# Antibody mutations against the ribonuclease P protein component

The target is the ribonuclease P protein component: MQVLSKRSEFLAAARARRQGSKGMMVQGRNRGDGDGTRVGFTCSKKVGNAVARNRAKRRLREVARIVLPSHGKPGWDYVLIGRATETALRPFEQLQGDLIHALKKIHNAPRRKD

The starting antibody Fv, numbered sequentially along each chain: VH: QVQLQESGPGLVKPSETLSLTCTVSGFSIGDYHWHWVRQAPGKGLEWLGVIYTRDVTDYNTPFTSRLTISVDTSKNQFSLKLSSVTAADTAVYYCARSLRGALDHWGQGTLVTVSS VL: EIVLTQSPDFQSVTPKEKVTITCRASQSVRSFLHWYQQKPDQSPKLLIKHASELASGIPSRFSGSGSGTDFTLTINSLEAEDAATYYCQQSHSSIWTFGQGTKLEIK

Structure prediction before any mutation:
Amino acid sequence: MQVLSKRSEFLAAARARRQGSKGMMVQGRNRGDGDGTRVGFTCSKKVGNAVARNRAKRRLREVARIVLPSHGKPGWDYVLIGRATETALRPFEQLQGDLIHALKKIHNAPRRKD
Amino acid sequence: QVQLQESGPGLVKPSETLSLTCTVSGFSIGDYHWHWVRQAPGKGLEWLGVIYTRDVTDYNTPFTSRLTISVDTSKNQFSLKLSSVTAADTAVYYCARSLRGALDHWGQGTLVTVSS
Amino acid sequence: EIVLTQSPDFQSVTPKEKVTITCRASQSVRSFLHWYQQKPDQSPKLLIKHASELASGIPSRFSGSGSGTDFTLTINSLEAEDAATYYCQQSHSSIWTFGQGTKLEIK
């Protein structure tokens, strides 16, 4: 599974569908090209200092590694966005549930979203 | 220690709804994922579905139209409803807990017979 | 759906022998493959998680190996109490599946 690294890819995902949950915010964009699933990770300064942000990113990467092969779709970009406290501390099984919930909502959302 | 106990009627009539409850003690139900698995007499294990959070589930393909798994956090319970049952639904039904994909705790199982 | 095919379906074994049971997945499940033991009239019991990690309280004579599509459960020195049916299970997919089971009996 490919990891997003370019600002333009993150900006495109930010303008697409989104779904928040207690442990994360998820953005999802259908590229429409049929290629592999791609994922990016963002933890802003709202999450905390560099140590806190790195810990939150590690947990989001692991959740994505487990969940996206089963619940992600080919041809889609996802961005997982950390939240202060919850991303780092929420029980891992609940964090998985957060991502699964967000993916189901994003995939079933009506065509037009802001 | 985590203990899981299935409860519900052992006999269900064809076309009716099979309803089971799993009572969890020792841990909060909200911290894990919860499953139903069944085993027809003399047969292997069949995964029915999972509940991840209050409203987030995945069901095995043959059961998507008939199966509902739900959780009641105030009672520390989760439940199974399987509608429109036939004799093919006769089985021992297990509730189970998962952690990182492994089913590490199982209930004793309860036999449900579908018969007129 | 990911189909898990176990081999053999049945094996009659002598105590102290090494026993090998295989599980083949129809597509890669990476290391999201787990093994269970079920004795007659009992609930399944987790033996091995994530292909090779021994579950809590399980004797060291049990071991697991493999990744991707080919997995093996090994009992290095069979004991009489190991007579049971063994199942593999994958958690890689959103739809979980079990193998058909392998029954071990004591000669």

All structures and binding outcomes here come from a structure prediction model, and none is measured.

## Heavy-chain loops facing target E93 to Q96

The first design combines heavy-chain D31T with light-chain H92R, and predicted binding moves sharply downward. In the starting antibody, our baseline, heavy-chain D31 hydrogen-bonds to target Q94, while light-chain H92 grazes target P69 and S70. The mutant cannot be placed reliably on the target, so we have no new contacts to read and cannot assign the loss to either mutation.

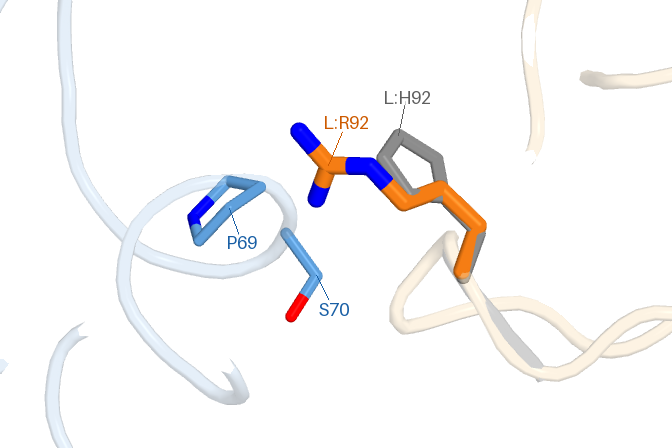
Light-chain H92R laid onto the baseline pose near target P69 and S70, with the old side chain gray, the new one orange and target residues blue. The close-ups each come from a single predicted structure, whose polar contacts are dashed; a bond that most other predictions lack is treated as absent in the text.

Next come heavy-chain L99I and G101N, and here predicted binding improves. The isoleucine touches target E93 more lightly than the leucine does, but the asparagine hydrogen-bonds to target Q96, where glycine has no stable partner. That pairing of amides is the likelier source of the gain, although the mutations are not tested separately. Both pass into the baseline.

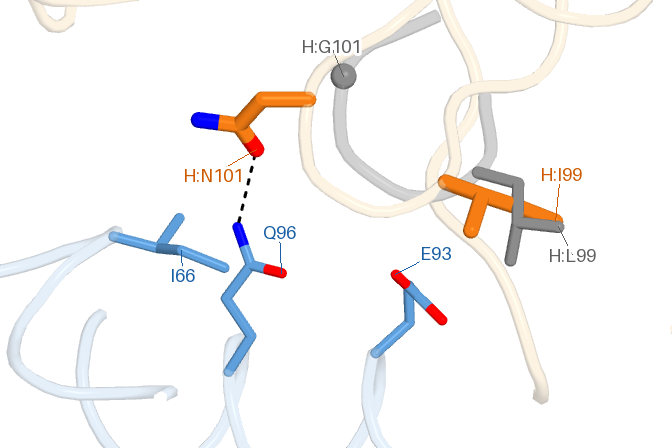
Heavy-chain G101N and L99I with target I66, E93 and Q96.

## Around target P69, H71 and K104

Heavy-chain T53L and D58R with light-chain S93V: a much worse binder, by prediction. The arginine keeps a hydrogen bond to target H71 and adds one to the target S70 backbone, but it gives up aspartate's salt bridge to target K104. Reversing the charge near a lysine is plausibly costly. The leucine settles against target Q94 and G97, while heavy-chain G30 loses its backbone hydrogen bond and heavy-chain H33 its packing. The valine, like the serine before it, only brushes target S70. The baseline stands.

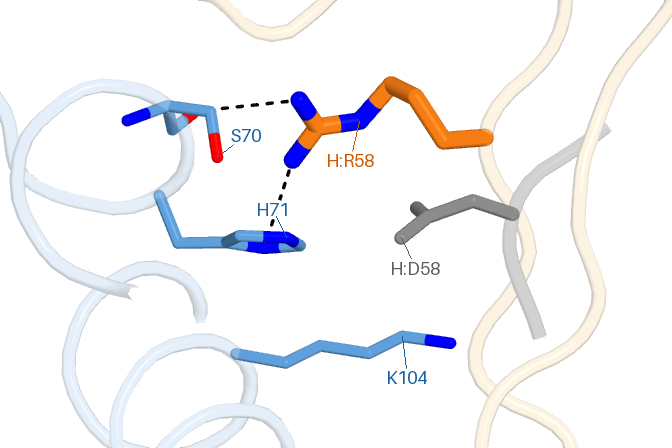
Heavy-chain D58R with target S70, H71 and K104.

If the antibody takes on heavy-chain D58E with light-chain S52T and H92R, its binding is expected to improve. The longer glutamate retains the hydrogen bond to target H71 and the salt bridge to K104. The arginine lies against target P69 and hydrogen-bonds to its backbone, where histidine hardly makes contact. Light-chain position 52 stays off the interface.

The surroundings adjust too: heavy-chain R54 gains a salt bridge to target D98, heavy-chain H33 a hydrogen bond to the target E93 side chain, and heavy-chain Y52 packing against target H71, though some other contacts lapse. No single mutation can take the credit, and all three enter the baseline. Since H92R is tolerated here, D31T becomes the stronger suspect in the first design.

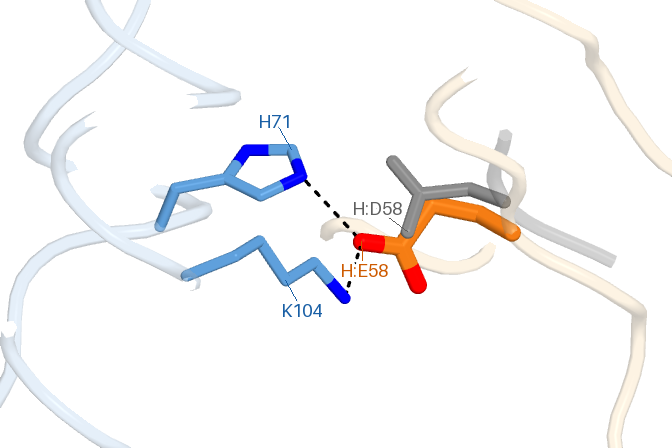
Heavy-chain D58E with target H71 and K104.

## Along the target helices

With heavy-chain H33K and light-chain S94D, the predicted direction is steeply downward. Heavy-chain H33 rests against target E93 and hydrogen-bonds to its backbone and side chain, whereas light-chain S94 only skims target S70 and H71. No dependable pose emerges for the mutant. Lysine looks attractive beside a glutamate, but it may not reproduce the ring's geometry; the new aspartate could also be responsible. Neither is kept.

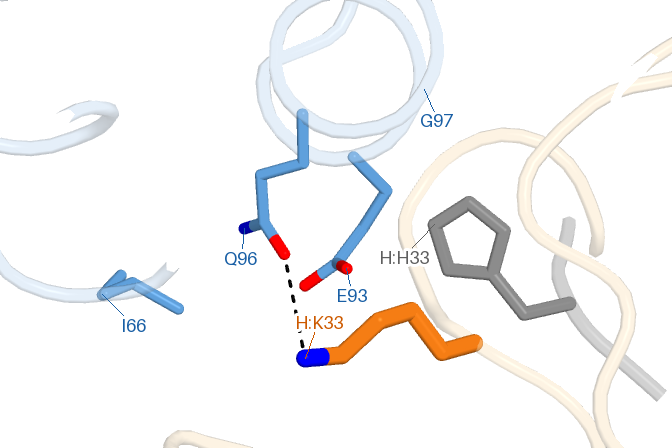
Heavy-chain H33K with target I66, E93, Q96 and G97.

For heavy-chain V56Y with light-chain F32W and R92W, the computed consequence is much weaker binding. Valine fits against target I100, H101 and K104, while tyrosine misses H101. Light-chain W32 keeps target I66 but loses P69, and light-chain W92 touches that proline without arginine's backbone hydrogen bond. The salt bridge from heavy-chain E58 to target K104 also disappears. The larger rings may disturb an already close fit, and the baseline is unchanged.

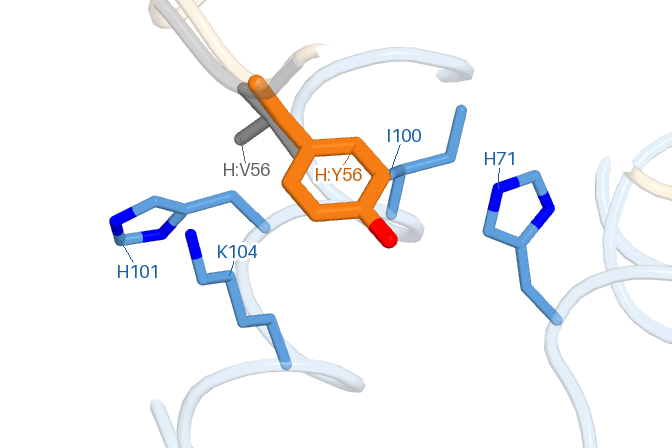
Heavy-chain V56Y with target H71, I100, H101 and K104.

Heavy-chain N101T plus light-chain R92M makes a far poorer predicted binder. Threonine loses the hydrogen bond to target Q96 and merely grazes target I66. Methionine still packs against target P69, but its side chain has no donor for the backbone carbonyl. Heavy-chain R54 also loses its polar links to target D98 and H101. Packing gained elsewhere apparently cannot replace these directional interactions, and both mutations are dropped.

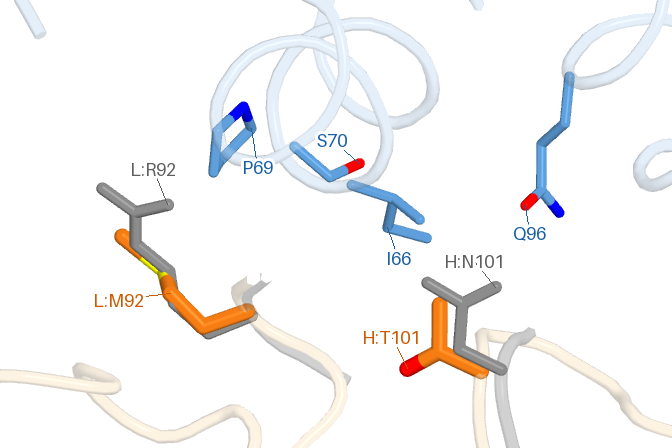
Light-chain R92M and heavy-chain N101T with target I66, P69, S70 and Q96.

## The heavy-chain arginines near target D98 and E62

Given heavy-chain R54P and light-chain R92H, the antibody is expected to bind less well. Heavy-chain R54 forms a salt bridge with target D98 and both packs against and hydrogen-bonds to target H101; proline makes no lasting contact. The histidine returns to a glancing touch on target P69 and S70. Either lost arginine could account for the decline, so both stay in the baseline.

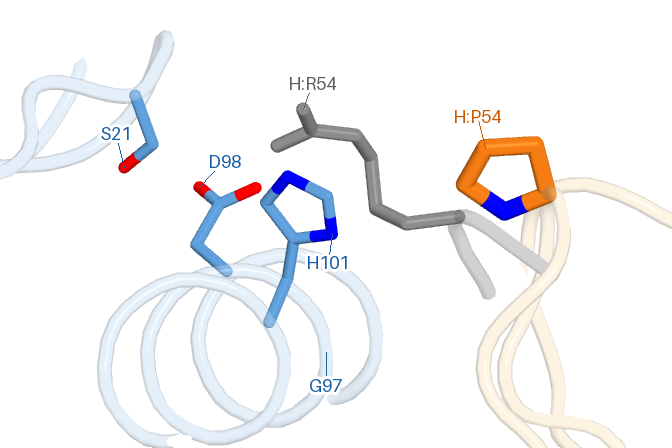
Heavy-chain R54P with target S21, G97, D98 and H101.

Heavy-chain R100G with light-chain R30F sends predicted binding far downward. Heavy-chain R100 stretches across target E62, I66 and F92 and forms a salt bridge with E62, despite the nearby positive charge of target R65. Glycine retains only the hydrogen bond from its backbone to target E93. Light-chain R30 has just a faint contact with target P69, which phenylalanine loses. Removing the long heavy-chain side chain is therefore the more evident cost, and the pair is not carried forward.

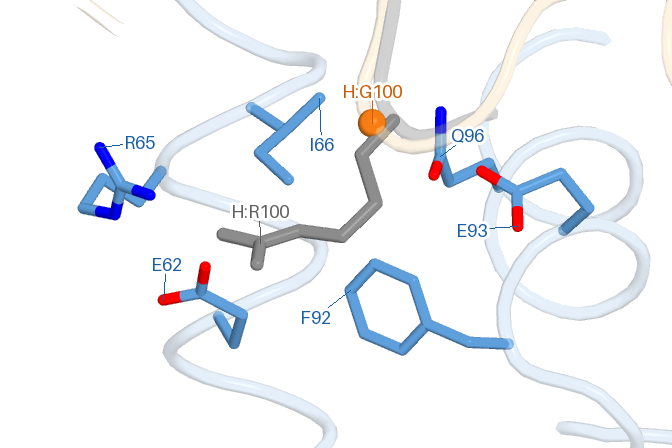
Heavy-chain R100G with target E62, R65, I66, F92, E93 and Q96.

Turning to heavy-chain R54L and R100N, modelled binding worsens. Leucine keeps the packing against target H101 but loses the hydrogen bond to it and the salt bridge to target D98. Asparagine gives up target E62 and F92, keeps I66 and E93, and takes over the Q96 hydrogen bond from heavy-chain N101. This partial replacement may explain why the drop is smaller than with glycine, though the accompanying mutations differ. The baseline remains.

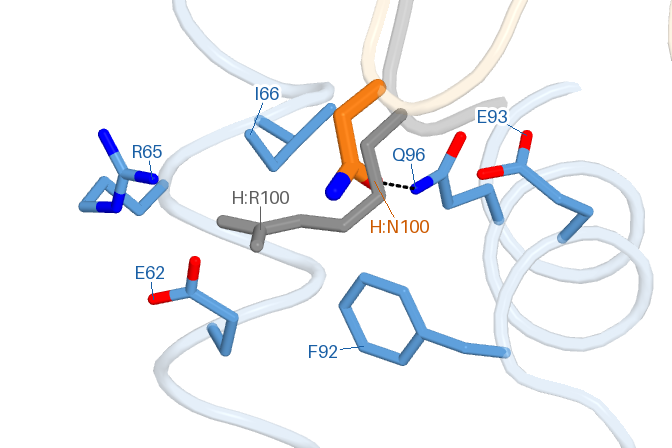
Heavy-chain R100N with target E62, R65, I66, F92, E93 and Q96.

## CDR-H2 and the surrounding loops

Heavy-chain G30I, Y32N and T53Y: a much weaker binder in the model. The isoleucine's backbone hydrogen-bonds to target Q94, and the new tyrosine, replacing a lightly touching threonine, packs against target G97 and hydrogen-bonds to R90. However, the asparagine largely loses the old ring's contact with target E93. Heavy-chain H33 also loses its bond to that glutamate's side chain, and heavy-chain R54 its polar links to target D98 and H101. As with T53L, extra bulk may displace useful neighbours. None of these mutations is retained.

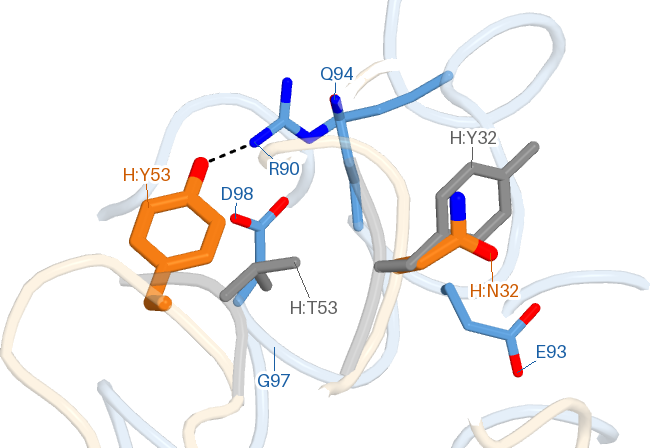
Heavy-chain T53Y and Y32N with target R90, E93, Q94, G97 and D98.

If the baseline acquires heavy-chain Y32F and V56G with light-chain F32Y, its engagement is predicted to be severely impaired. The original residues all supply packing: heavy-chain Y32 against target E93, heavy-chain V56 against target I100, H101 and K104, and light-chain F32 against target I66 and P69. Losing the valine side chain is the most drastic change chemically, but the mutant's placement is too uncertain to show a cause. The design is set aside.

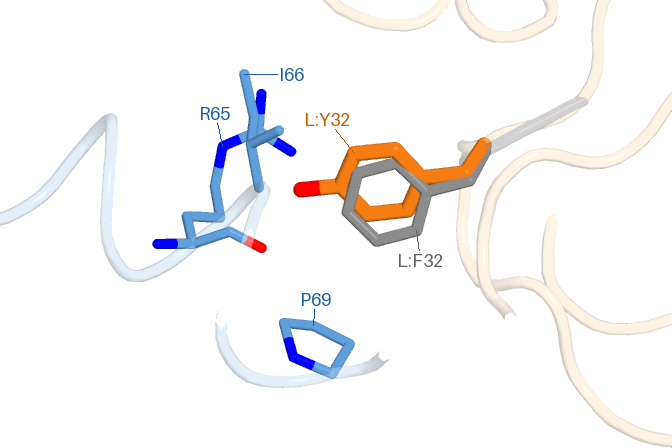
Light-chain F32Y laid onto the baseline pose, with target R65, I66 and P69.

For heavy-chain R54L and I99H with light-chain S93H, computed binding heads sharply downward. This time the leucine keeps none of arginine's contacts with target D98 and H101. Heavy-chain H99 preserves the packing against target E93 and adds a hydrogen bond, while light-chain H93 only brushes target S70, as serine does. The loss exceeds that of the earlier R54L design, so the histidines may contribute, but the contacts do not fully explain it. The baseline holds.

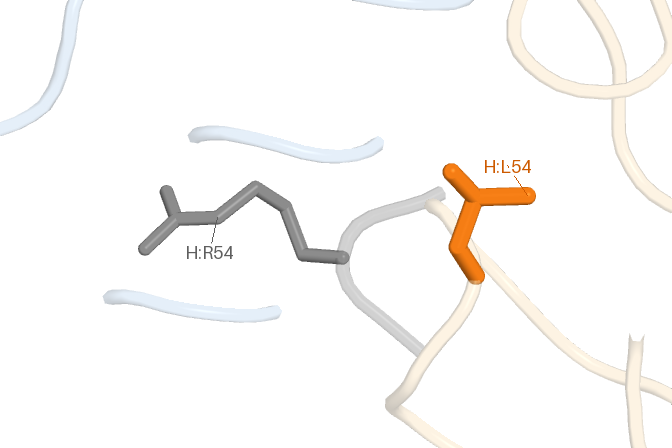
Heavy-chain R54L with the baseline antibody laid onto the new pose, where no target residue is close enough to draw.

When the mutations are heavy-chain R54E and N101G with light-chain F32L, predicted binding worsens greatly. There is no trustworthy pose, so we can reason only from the baseline. Glutamate would bring negative charge toward target D98, glycine removes the amide that bonds to target Q96, and leucine offers target I66 and P69 less surface. Any of these could hurt, and none is adopted.

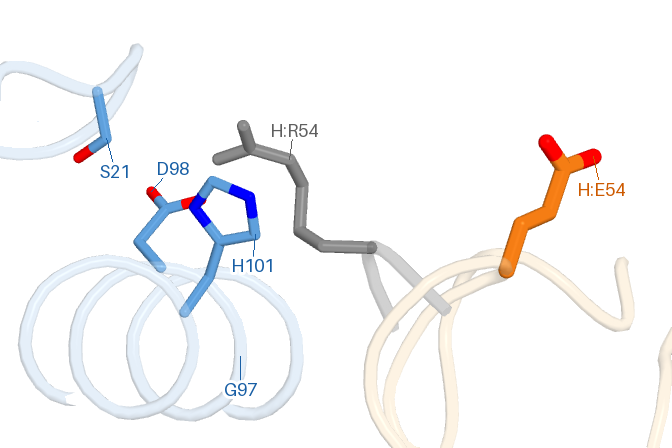
Heavy-chain R54E laid onto the baseline pose, with target S21, G97, D98 and H101.

Heavy-chain E58D with light-chain F32N and R92H gives a far worse predicted binder. Aspartate makes the same bonds to target H71 and K104 as glutamate. The histidine still packs against target P69, trading arginine's hydrogen bond for one between its own backbone and that of target S70. The asparagine, though, loses phenylalanine's packing against target I66 and P69. That lost hydrophobic contact is a plausible cause, but the other mutations undo part of an earlier improvement and may share the cost. The baseline is kept.

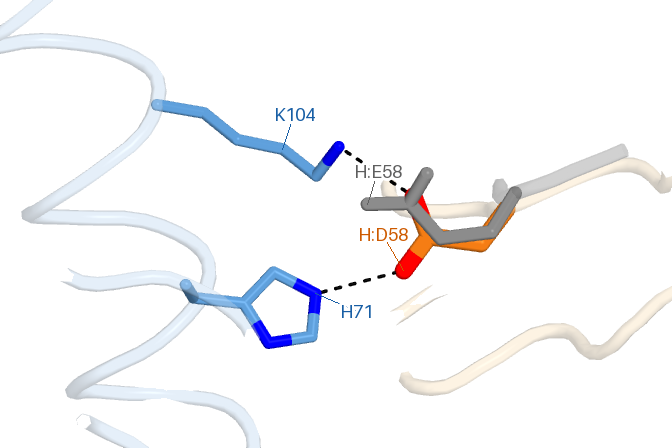
Heavy-chain E58D with target H71 and K104.

## The whole interface

The best design carries heavy-chain D58E, L99I and G101N with light-chain S52T and H92R. It is predicted to bind far better than the starting antibody, with a confidently modelled interface.

Its sequence: VH: QVQLQESGPGLVKPSETLSLTCTVSGFSIGDYHWHWVRQAPGKGLEWLGVIYTRDVTEYNTPFTSRLTISVDTSKNQFSLKLSSVTAADTAVYYCARSIRNALDHWGQGTLVTVSS VL: EIVLTQSPDFQSVTPKEKVTITCRASQSVRSFLHWYQQKPDQSPKLLIKHATELASGIPSRFSGSGSGTDFTLTINSLEAEDAATYYCQQSRSSIWTFGQGTKLEIK

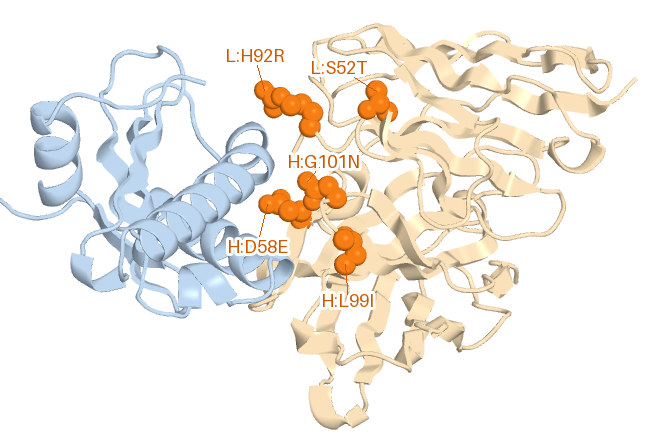
The final complex, with the target pale blue, the antibody pale orange and side chains that differ from the start as orange spheres.

The predictions favor a binder that matches the polar groups along the target helix from E93 to K104. On the heavy chain, that means D31 for target Q94, H33 for target E93, N101 for target Q96, R54 for target D98 and H101, and an acid at position 58 for target H71 and K104. Arginine appears to suit heavy-chain position 100, where it reaches target E62 and covers I66 and F92, and light-chain position 92, where it combines packing with a hydrogen bond to the target P69 backbone.

Around these, the predictions favor closely fitted packing: heavy-chain Y32 and I99 against target E93, heavy-chain Y52 and a compact V56 around target I100, and light-chain F32 over target I66 and P69. They disfavor charge reversal at heavy-chain positions 54 and 58, added bulk at heavy-chain positions 53 and 56, replacement of light-chain F32, and cutting contact side chains back to glycine. Because every design changes several residues, these preferences remain inferences, but a new contact repeatedly fails to help when established hydrogen bonds and salt bridges are lost alongside it.